# Nanobody design against a Tenacibaculum PLAT domain-containing protein

The target is a PLAT domain-containing protein from Tenacibaculum: MKEYLIWILLFTTATSSAQEKVFLNSGKTFKIEKKYYVNEIILNSDSTFIQRYYEFREKNGIESYKNSVPEIESNGTYSKSGKYYLFDQKSPNDFVNDYFKLTENKLIYLYCREGKWRKGARFKLKSE

Starting nanobody, numbered sequentially: QVQLQESGGGLVQPGGSLRLSCAASGSISSFNTMGWYRQAPGKQRELVAAILTETNPDYADSVKGRFTISRDNAKNTVYLQMNSLKPEDTAVYYCTADFPPRGVIYWGQGTQVTVSS

This is the structural model for those sequences.
């Protein structure tokens, strides 16, 4: 019985805060009703990422999106692939991973269509 | 390249039911939404139903309560269950896959639904 008390004393782990860069792309959707969206890509210094998609009925949802639950969320690691980066997410079979390009203050989404690289959404680095 | 193949269209009497299926293949990213549009002769294409997650469908008012959209992520397949069909539901139905980070929508070739006595 005495051994259980020793094992219950929890250790505290110092979590070093990984530097994160938050990239945002937002706008209007053209669905059955007009909605507003936020695409969020978070790149962490430990080479992990989080990607989230939000939709809102009101435009003010864009500025306060962090108070909402994302419609879609995925995560994984990212790595350099030549002059581009590759998202490496664990997902159901048959999904492909897309790419991105980084500049000082932008993330440019990249995908392949008909044998050619295409630029997708442009994400701006969130200040602070 | 993404390809979308619709099936399940046909001729049905008013009040009847049909189930449409759409299988997606090719370079499918997990970050997608799927939906159905329809176009009747001489009319503009209209969005009928969309599904962002298995628990977040959206419907046009004209089909609410009669149509149900669902998806099976393991098969990359979306379904449209159409009940209480009316002659005004007659149209070509198109499957779509929307990839927001890519900024592109892919379209199927369409399947005919005809509601007539």
């Amino acid at each position: 019985m005495k051994e259980y008390l020793i094992w219950i004393l929890l250790f505290t782990t110092a979590t070093s805060s990984a530097q994160e860069k938050v990239f945002l792309n937002s706008g209007k959707t053209f669905k059955i009703e007009k909605k507003y969206y936020v695409n969020e890509i978070i790149l962490n210094s430990d080479s992990t990422f989080i990607q989230r998609y939000y939709e809102f009925r009101e435009k003010n949802g864009i500025e306060s999106y962090k108070n909402s639950v994302p419609e879609i969320e995925s995560n994984g690691t990212y790595s350099k692939s030549g002059k581009y980066y590759l998202f490496d997410q664990k997902s159901p079979n048959d999904f492909v991973n897309d790419y991105f390009k980084l500049t000082e203050n932008k993330l440019i989404y990249l995908y392949c269509r008909e044998g050619k690289w295409r630029k997708g959404a442009r994400f701006k680095l969130k200040s602070e | 390249q993404v390809q979308l193949q619709e099936s399940g269209g046909g001729l049905v009497q008013p009040g009847g039911s049909l189930r449409l299926s759409c299988a997606a293949s090719g370079s499918i990213s997990s970050f997608n939404t799927m939906g159905w549009y329809r176009q009747a002769p001489g009319k503009q294409r209209e969005l009928v139903a969309a599904i962002l997650t298995e628990t977040n469908p959206d419907y046009a008012d004209s089909v609410k309560g009669r149509f149900t959209i669902s998806r099976d992520n393991a098969k990359n397949t979306v379904y449209l269950q159409m009940n209480s069909l009316k002659p005004e539901d007659t149209a070509v139905y198109y499957c779509t896959a929307d990839f927001p980070p890519r900024g592109v929508i892919y379209w199927g070739q369409g399947t005919q639904v005809t509601v007539s006595s």

All structures and effects on binding are computed predictions, not measurements.

## 1. Gly26Tyr/Phe31Asn

In CDR1, Gly26 grazes target Asp94, while Phe31 lies against target Gln51, Arg52, Tyr53, Ile72 and Glu73. Would I regret ordering this variant?

Prediction: Probably; it binds worse than the starting design, which remains the reference. Tyr26 finds no steady partner and Asn31 keeps only Ile72, although binder Thr33 gains target Lys31. Lost aromatic packing is a likely cause.

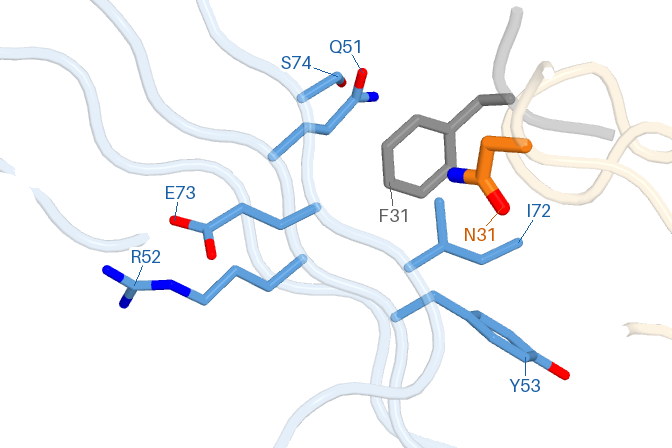
Phe31Asn near target Tyr53 and Ile72, with the old side chain gray, the new orange and target residues blue. Dashes in these pictures mark polar contacts in a single prediction; only those that persist from model to model count as bonds in the text.

## 2. Ser29Lys/Pro101Leu

CDR1's Ser29 brushes target Phe95, Val96 and Asp98. CDR3's Pro101 touches target Tyr109 and shares a backbone hydrogen bond with Ala121. Is this variant worth synthesizing?

Prediction: Likely yes; binding improves, making it the reference. Leu101 keeps both contacts and adds target Asn39 and Phe123, perhaps filling space that proline cannot. Lys29 makes only glancing contact, while binder Ser30 gains a hydrogen bond to target Tyr109.

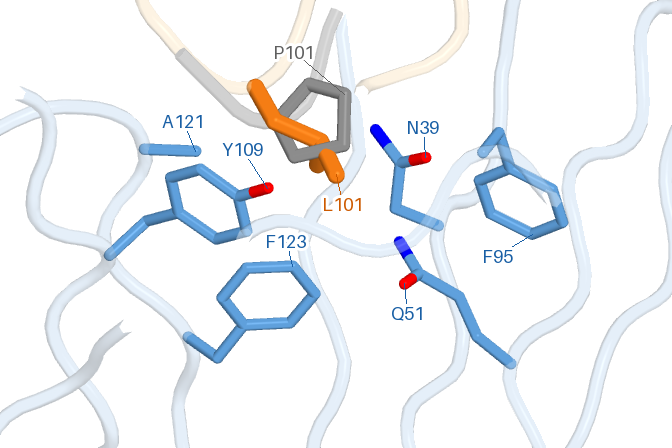
Pro101Leu among target Asn39, Tyr109 and Phe123.

## 3. Ser30Met/Phe31Met

In CDR1, Ser30 hydrogen-bonds to target Tyr109, and Phe31 meets target Tyr53 and Ile72. Keep, cut, or indifferent?

Prediction: Cut; binding worsens. The methionines touch the same partners, but the hydrogen bond goes, as do contacts elsewhere with target Asn39, Glu71 and Glu114. Flexible chains may substitute poorly here.

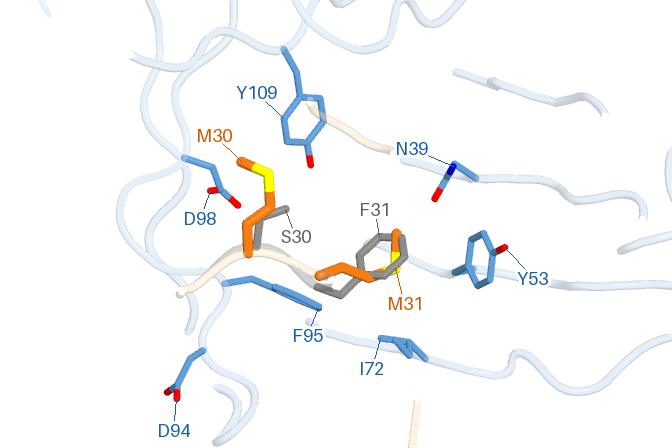
Ser30Met/Phe31Met beside target Tyr53, Ile72 and Tyr109.

## 4. Asn56Gly/Leu101Glu

CDR2's Asn56 hydrogen-bonds to target Glu71, and CDR3's Leu101 contacts target Asn39, Tyr109, Ala121 and Phe123. Do these changes favor complex formation?

Prediction: They strongly disfavor it. No reliable bound arrangement emerges. Placing a charge against aromatic rings, or removing the hydrogen bond, could be responsible.

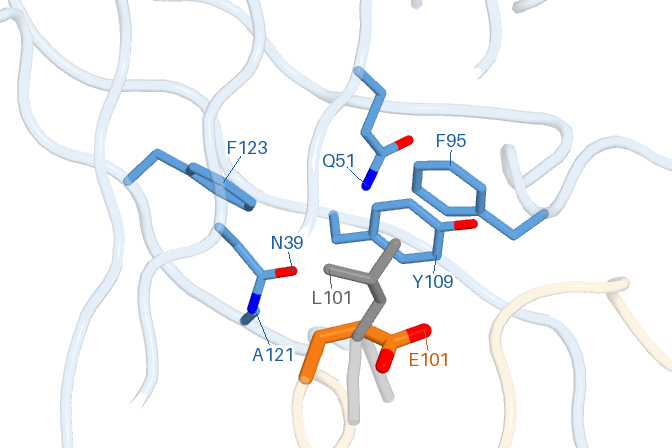
Leu101Glu, overlaid on the reference pose, near target Tyr109 and Phe123.

## 5. Pro100Ile/Gly103Glu

In CDR3, Pro100 skims target Ala121 and Gly103 has no steady partner. Do these changes improve, impair or maintain binding?

Prediction: They likely improve it, and this becomes the reference. Ile100 reaches target Tyr53, and Glu103 rests on target Gly120 and Ala121. The added packing apparently outweighs binder Gln1's lost hydrogen bond to target Glu114.

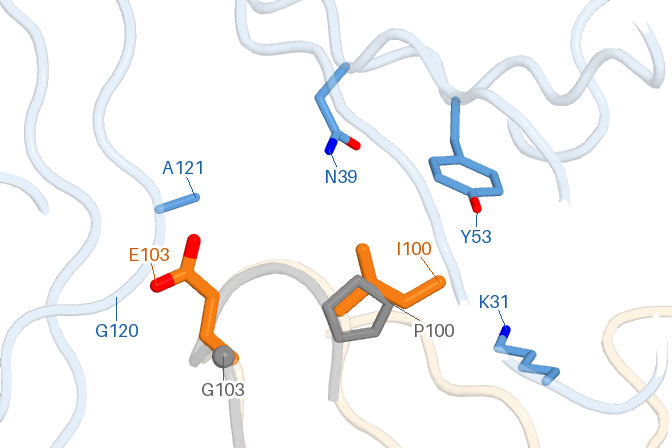
Pro100Ile/Gly103Glu with target Tyr53, Gly120 and Ala121.

## 6. Leu52Phe/Leu101Gln/Arg102Gly

CDR2's Leu52 touches target Tyr53, Glu71 and Ile72. In CDR3, Leu101 sits against target residues including Tyr109 and Phe123, while Arg102 salt-bridges to target Asp98 and lies along Tyr109 and Tyr111. Would I regret ordering this one?

Prediction: Very probably; binding is far worse. The nanobody cannot be placed with confidence. Losing the salt bridge and nonpolar packing is a plausible cause, though no change is isolated.

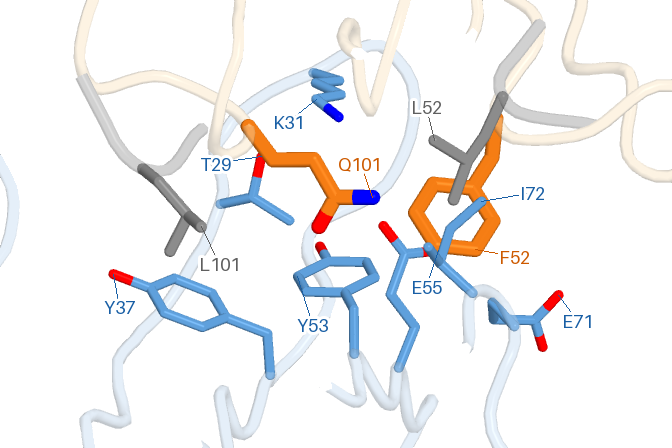
Leu52Phe/Leu101Gln, overlaid on the reference pose, with target Tyr53, Glu71 and Ile72.

## 7. Lys29Ser/Thr55Ser

CDR1's Lys29 now contacts target Gln89, Phe95 and Val96 and hydrogen-bonds to Asn97. CDR2's Thr55 lacks steady contact. Is synthesis worthwhile for tighter binding?

Prediction: Probably not; binding looks unchanged, and the reference stays. Ser29 keeps only Val96, and Ser55 remains free. New contacts with target Asp94 and Arg52 may offset losses, including some at Tyr109, Tyr111 and Arg113.

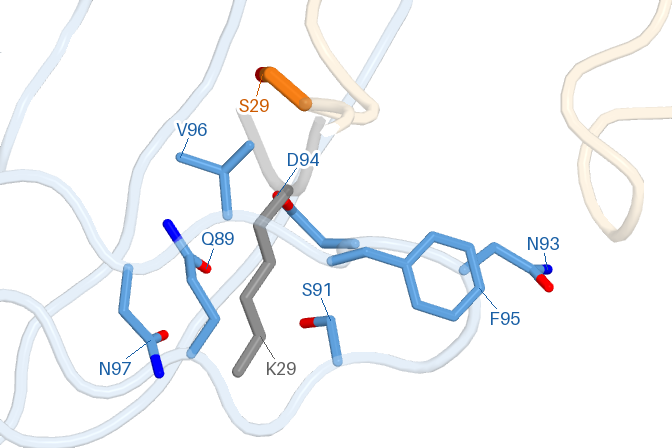
Lys29Ser near target Phe95, Val96 and Asn97.

## 8. Ser30Arg/Phe31Val/Asp58Met

Binder Ser30 hydrogen-bonds to target Tyr109, and Phe31 covers target Gln51, Tyr53 and Ile72. CDR2's Asp58 touches target Ile32 and salt-bridges to Lys35, near Glu33. Keep or cut?

Prediction: Cut; binding worsens sharply. The complex has no dependable structure. Crowding by arginine, the missing ring and the removed salt bridge could each contribute.

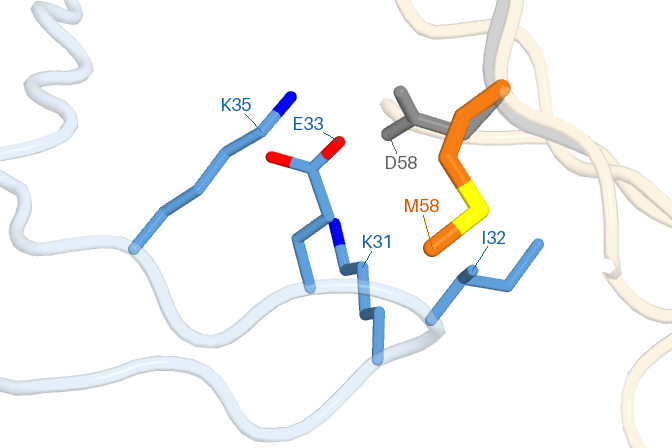
Asp58Met, overlaid on the reference pose, near target Ile32 and Lys35.

## 9. Asn56Asp/Asp58Glu/Glu103Asp

Binder Asn56 hydrogen-bonds to target Glu71, Asp58 pairs with target Lys35, and Glu103 touches target Gly120 and Ala121. Is complex formation favored or disfavored?

Prediction: Disfavored. Glu58 keeps the salt bridge and adds a hydrogen bond to target Glu33's backbone, but Asp103 loses Ala121. Asp56 gives up the hydrogen bond and sits near target Glu55 and Glu71, suggesting charge repulsion.

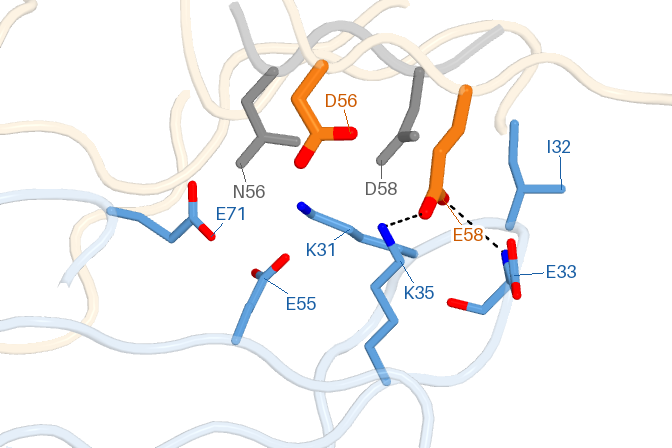
Asn56Asp/Asp58Glu with target Lys35, Glu55 and Glu71.

## 10. Leu52Ile/Arg102Tyr

Binder Leu52 contacts target Tyr53, Glu71 and Ile72, while Arg102 pairs with target Asp98 alongside Tyr109 and Tyr111. Is binding improved, impaired or maintained?

Prediction: Likely greatly impaired. Ile52 retains only Tyr53, and CDR1 loses contacts. Tyr102 still meets both tyrosines, but its neutral hydrogen bond to Asp98 may be a poor replacement for the salt bridge.

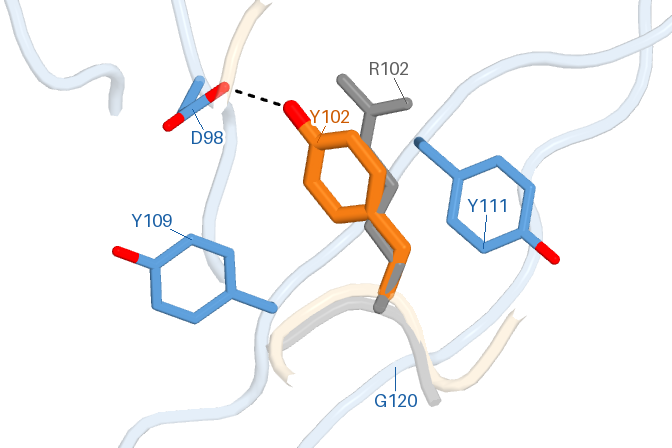
Arg102Tyr beside target Asp98, Tyr109 and Tyr111.

## 11. Ile28Leu/Tyr59Arg

CDR1's Ile28 grazes target Phe95, and CDR2's Tyr59 grazes target Ile32. Would I regret ordering this pair?

Prediction: Not really; binding is about the same, and the reference stays. Both new side chains remain marginal, which may explain the tolerance, although binder Asp58 loses its salt bridge.

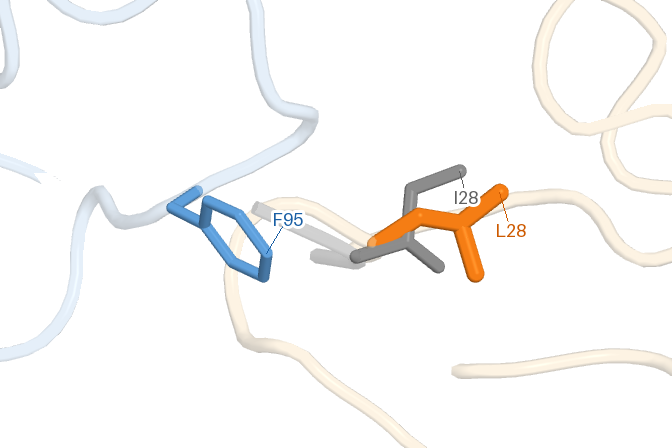
Ile28Leu near target Phe95.

## 12. Phe31Ile/Glu103Lys

Binder Phe31 rests on target Gln51, Tyr53 and Ile72, and Glu103 on target Gly120 and Ala121. Is this variant worth making?

Prediction: No, it probably binds worse. Both positions keep their partners. Binder Asp58 loses its salt bridge, while Arg102 gains a backbone hydrogen bond to target Tyr111. These contacts do not clearly explain the decline.

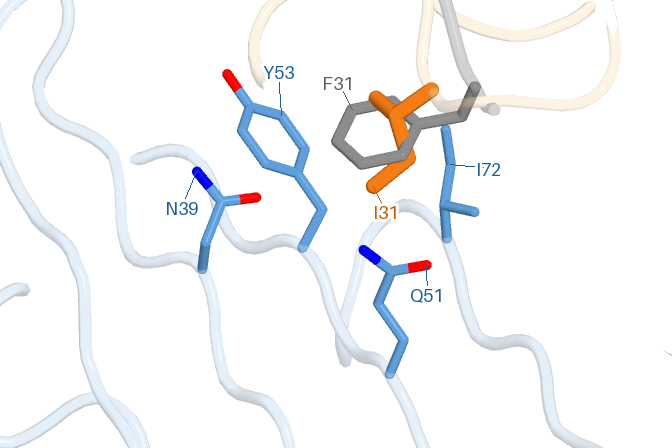
Phe31Ile against target Gln51, Tyr53 and Ile72.

## 13. Ser27Lys/Lys29Arg/Phe31Tyr

In CDR1, Ser27 brushes target Val96, Lys29 contacts target Gln89 and Phe95 through Asn97, and Phe31 covers target Gln51, Tyr53 and Ile72. What is the call?

Prediction: Cut; binding worsens. Lys27 stays peripheral, and Arg29 shifts to target Asn93 and Asp94. Tyr31 trades Gln51 and Tyr53 for Phe95, perhaps because its hydroxyl fits the original site poorly.

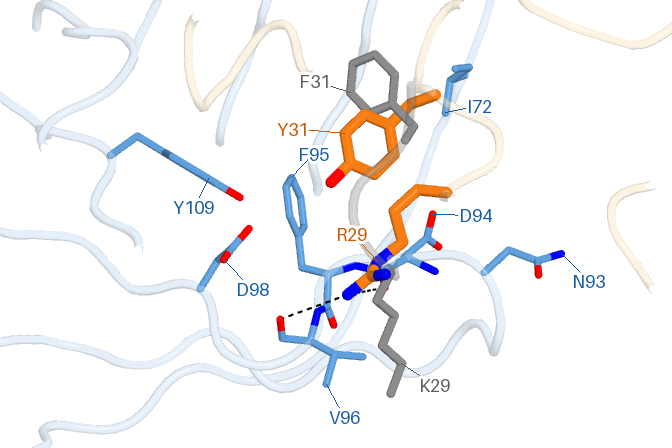
Lys29Arg/Phe31Tyr near target Ile72, Asp94 and Phe95, with the reference overlaid on the variant's pose.

## 14. Ser30Gly/Asn32Val/Met34Leu

In CDR1, Ser30 hydrogen-bonds to target Tyr109, while binder Asn32 and Met34 have no steady target partners. Do these changes favor the complex?

Prediction: They do, and this becomes the reference. Gly30 only skims target Ile72 and Phe95, and the other two remain unengaged. Despite lost contacts with target Gln89 and Glu71, binder Lys29 gains a backbone hydrogen bond with target Val96, and Phe31 adds target Arg52 and Glu73. The loop may settle more snugly.

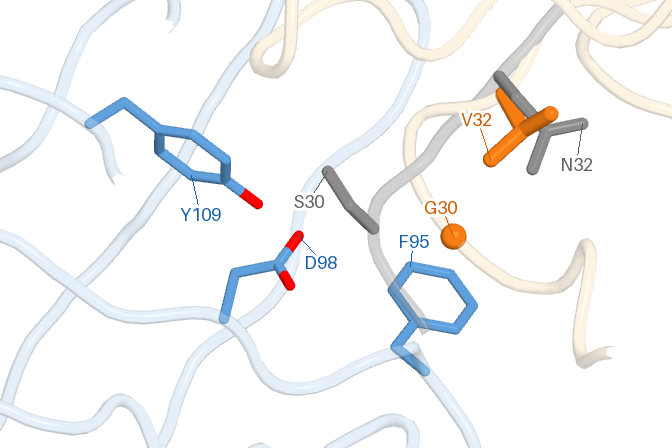
Ser30Gly/Asn32Val with target Phe95, Asp98 and Tyr109.

## 15. Lys29Ala/Gly30Leu

Binder Lys29 touches target Asp94 and Phe95 and bonds to Val96's backbone, while Gly30 skims target Ile72 and Phe95. Does binding improve, decline or hold?

Prediction: It likely declines. Ala29 disengages. Leu30 reaches target Ile72 and Asp94, but Phe31 loses target Arg52 and Glu73, suggesting that the loop is displaced.

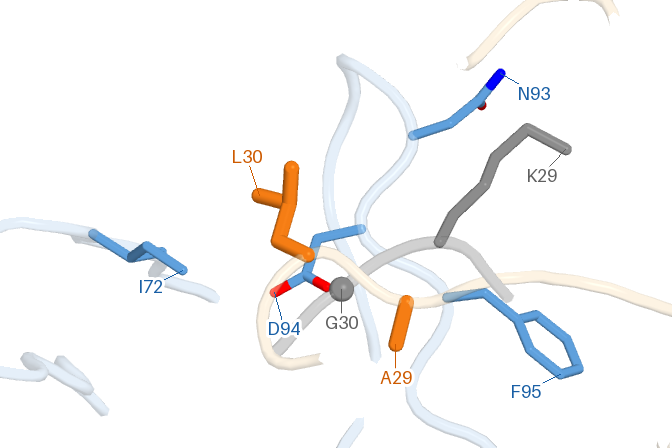
Lys29Ala/Gly30Leu near target Ile72, Asp94 and Phe95.

## What does this target want from a binder?

Variant 14 is the best overall, with far better predicted binding than the start. It carries Ser29Lys/Ser30Gly/Asn32Val/Met34Leu/Pro100Ile/Pro101Leu/Gly103Glu.

Final sequence: QVQLQESGGGLVQPGGSLRLSCAASGSIKGFVTLGWYRQAPGKQRELVAAILTETNPDYADSVKGRFTISRDNAKNTVYLQMNSLKPEDTAVYYCTADFILREVIYWGQGTQVTVSS

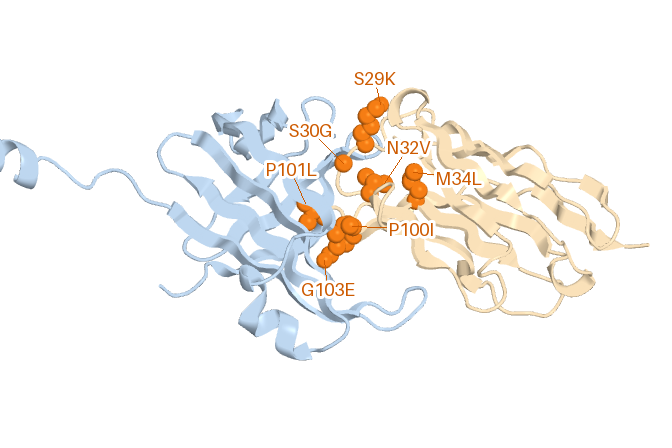
The final complex, with the target pale blue, the binder pale orange and changed side chains as orange spheres.

In CDR3, the predictions favor nonpolar Ile100 on target Tyr53, Leu101 on target Tyr109 and Phe123, positive Arg102 opposite target Asp98, and Glu103 along target Gly120 and Ala121. In CDR1, they favor Phe31's ring over target Tyr53 and Ile72, preceded by a small residue. In CDR2, they favor Leu52 on that same patch, neutral Asn56 beside target Glu71, and acidic Asp58 near target Lys35.

They argue against replacing Phe31, Leu52 or Arg102, and against bulk at binder position 30, a polar side chain at 101 or an acid at 56. Every variant combines changes, so each of these preferences remains an inference.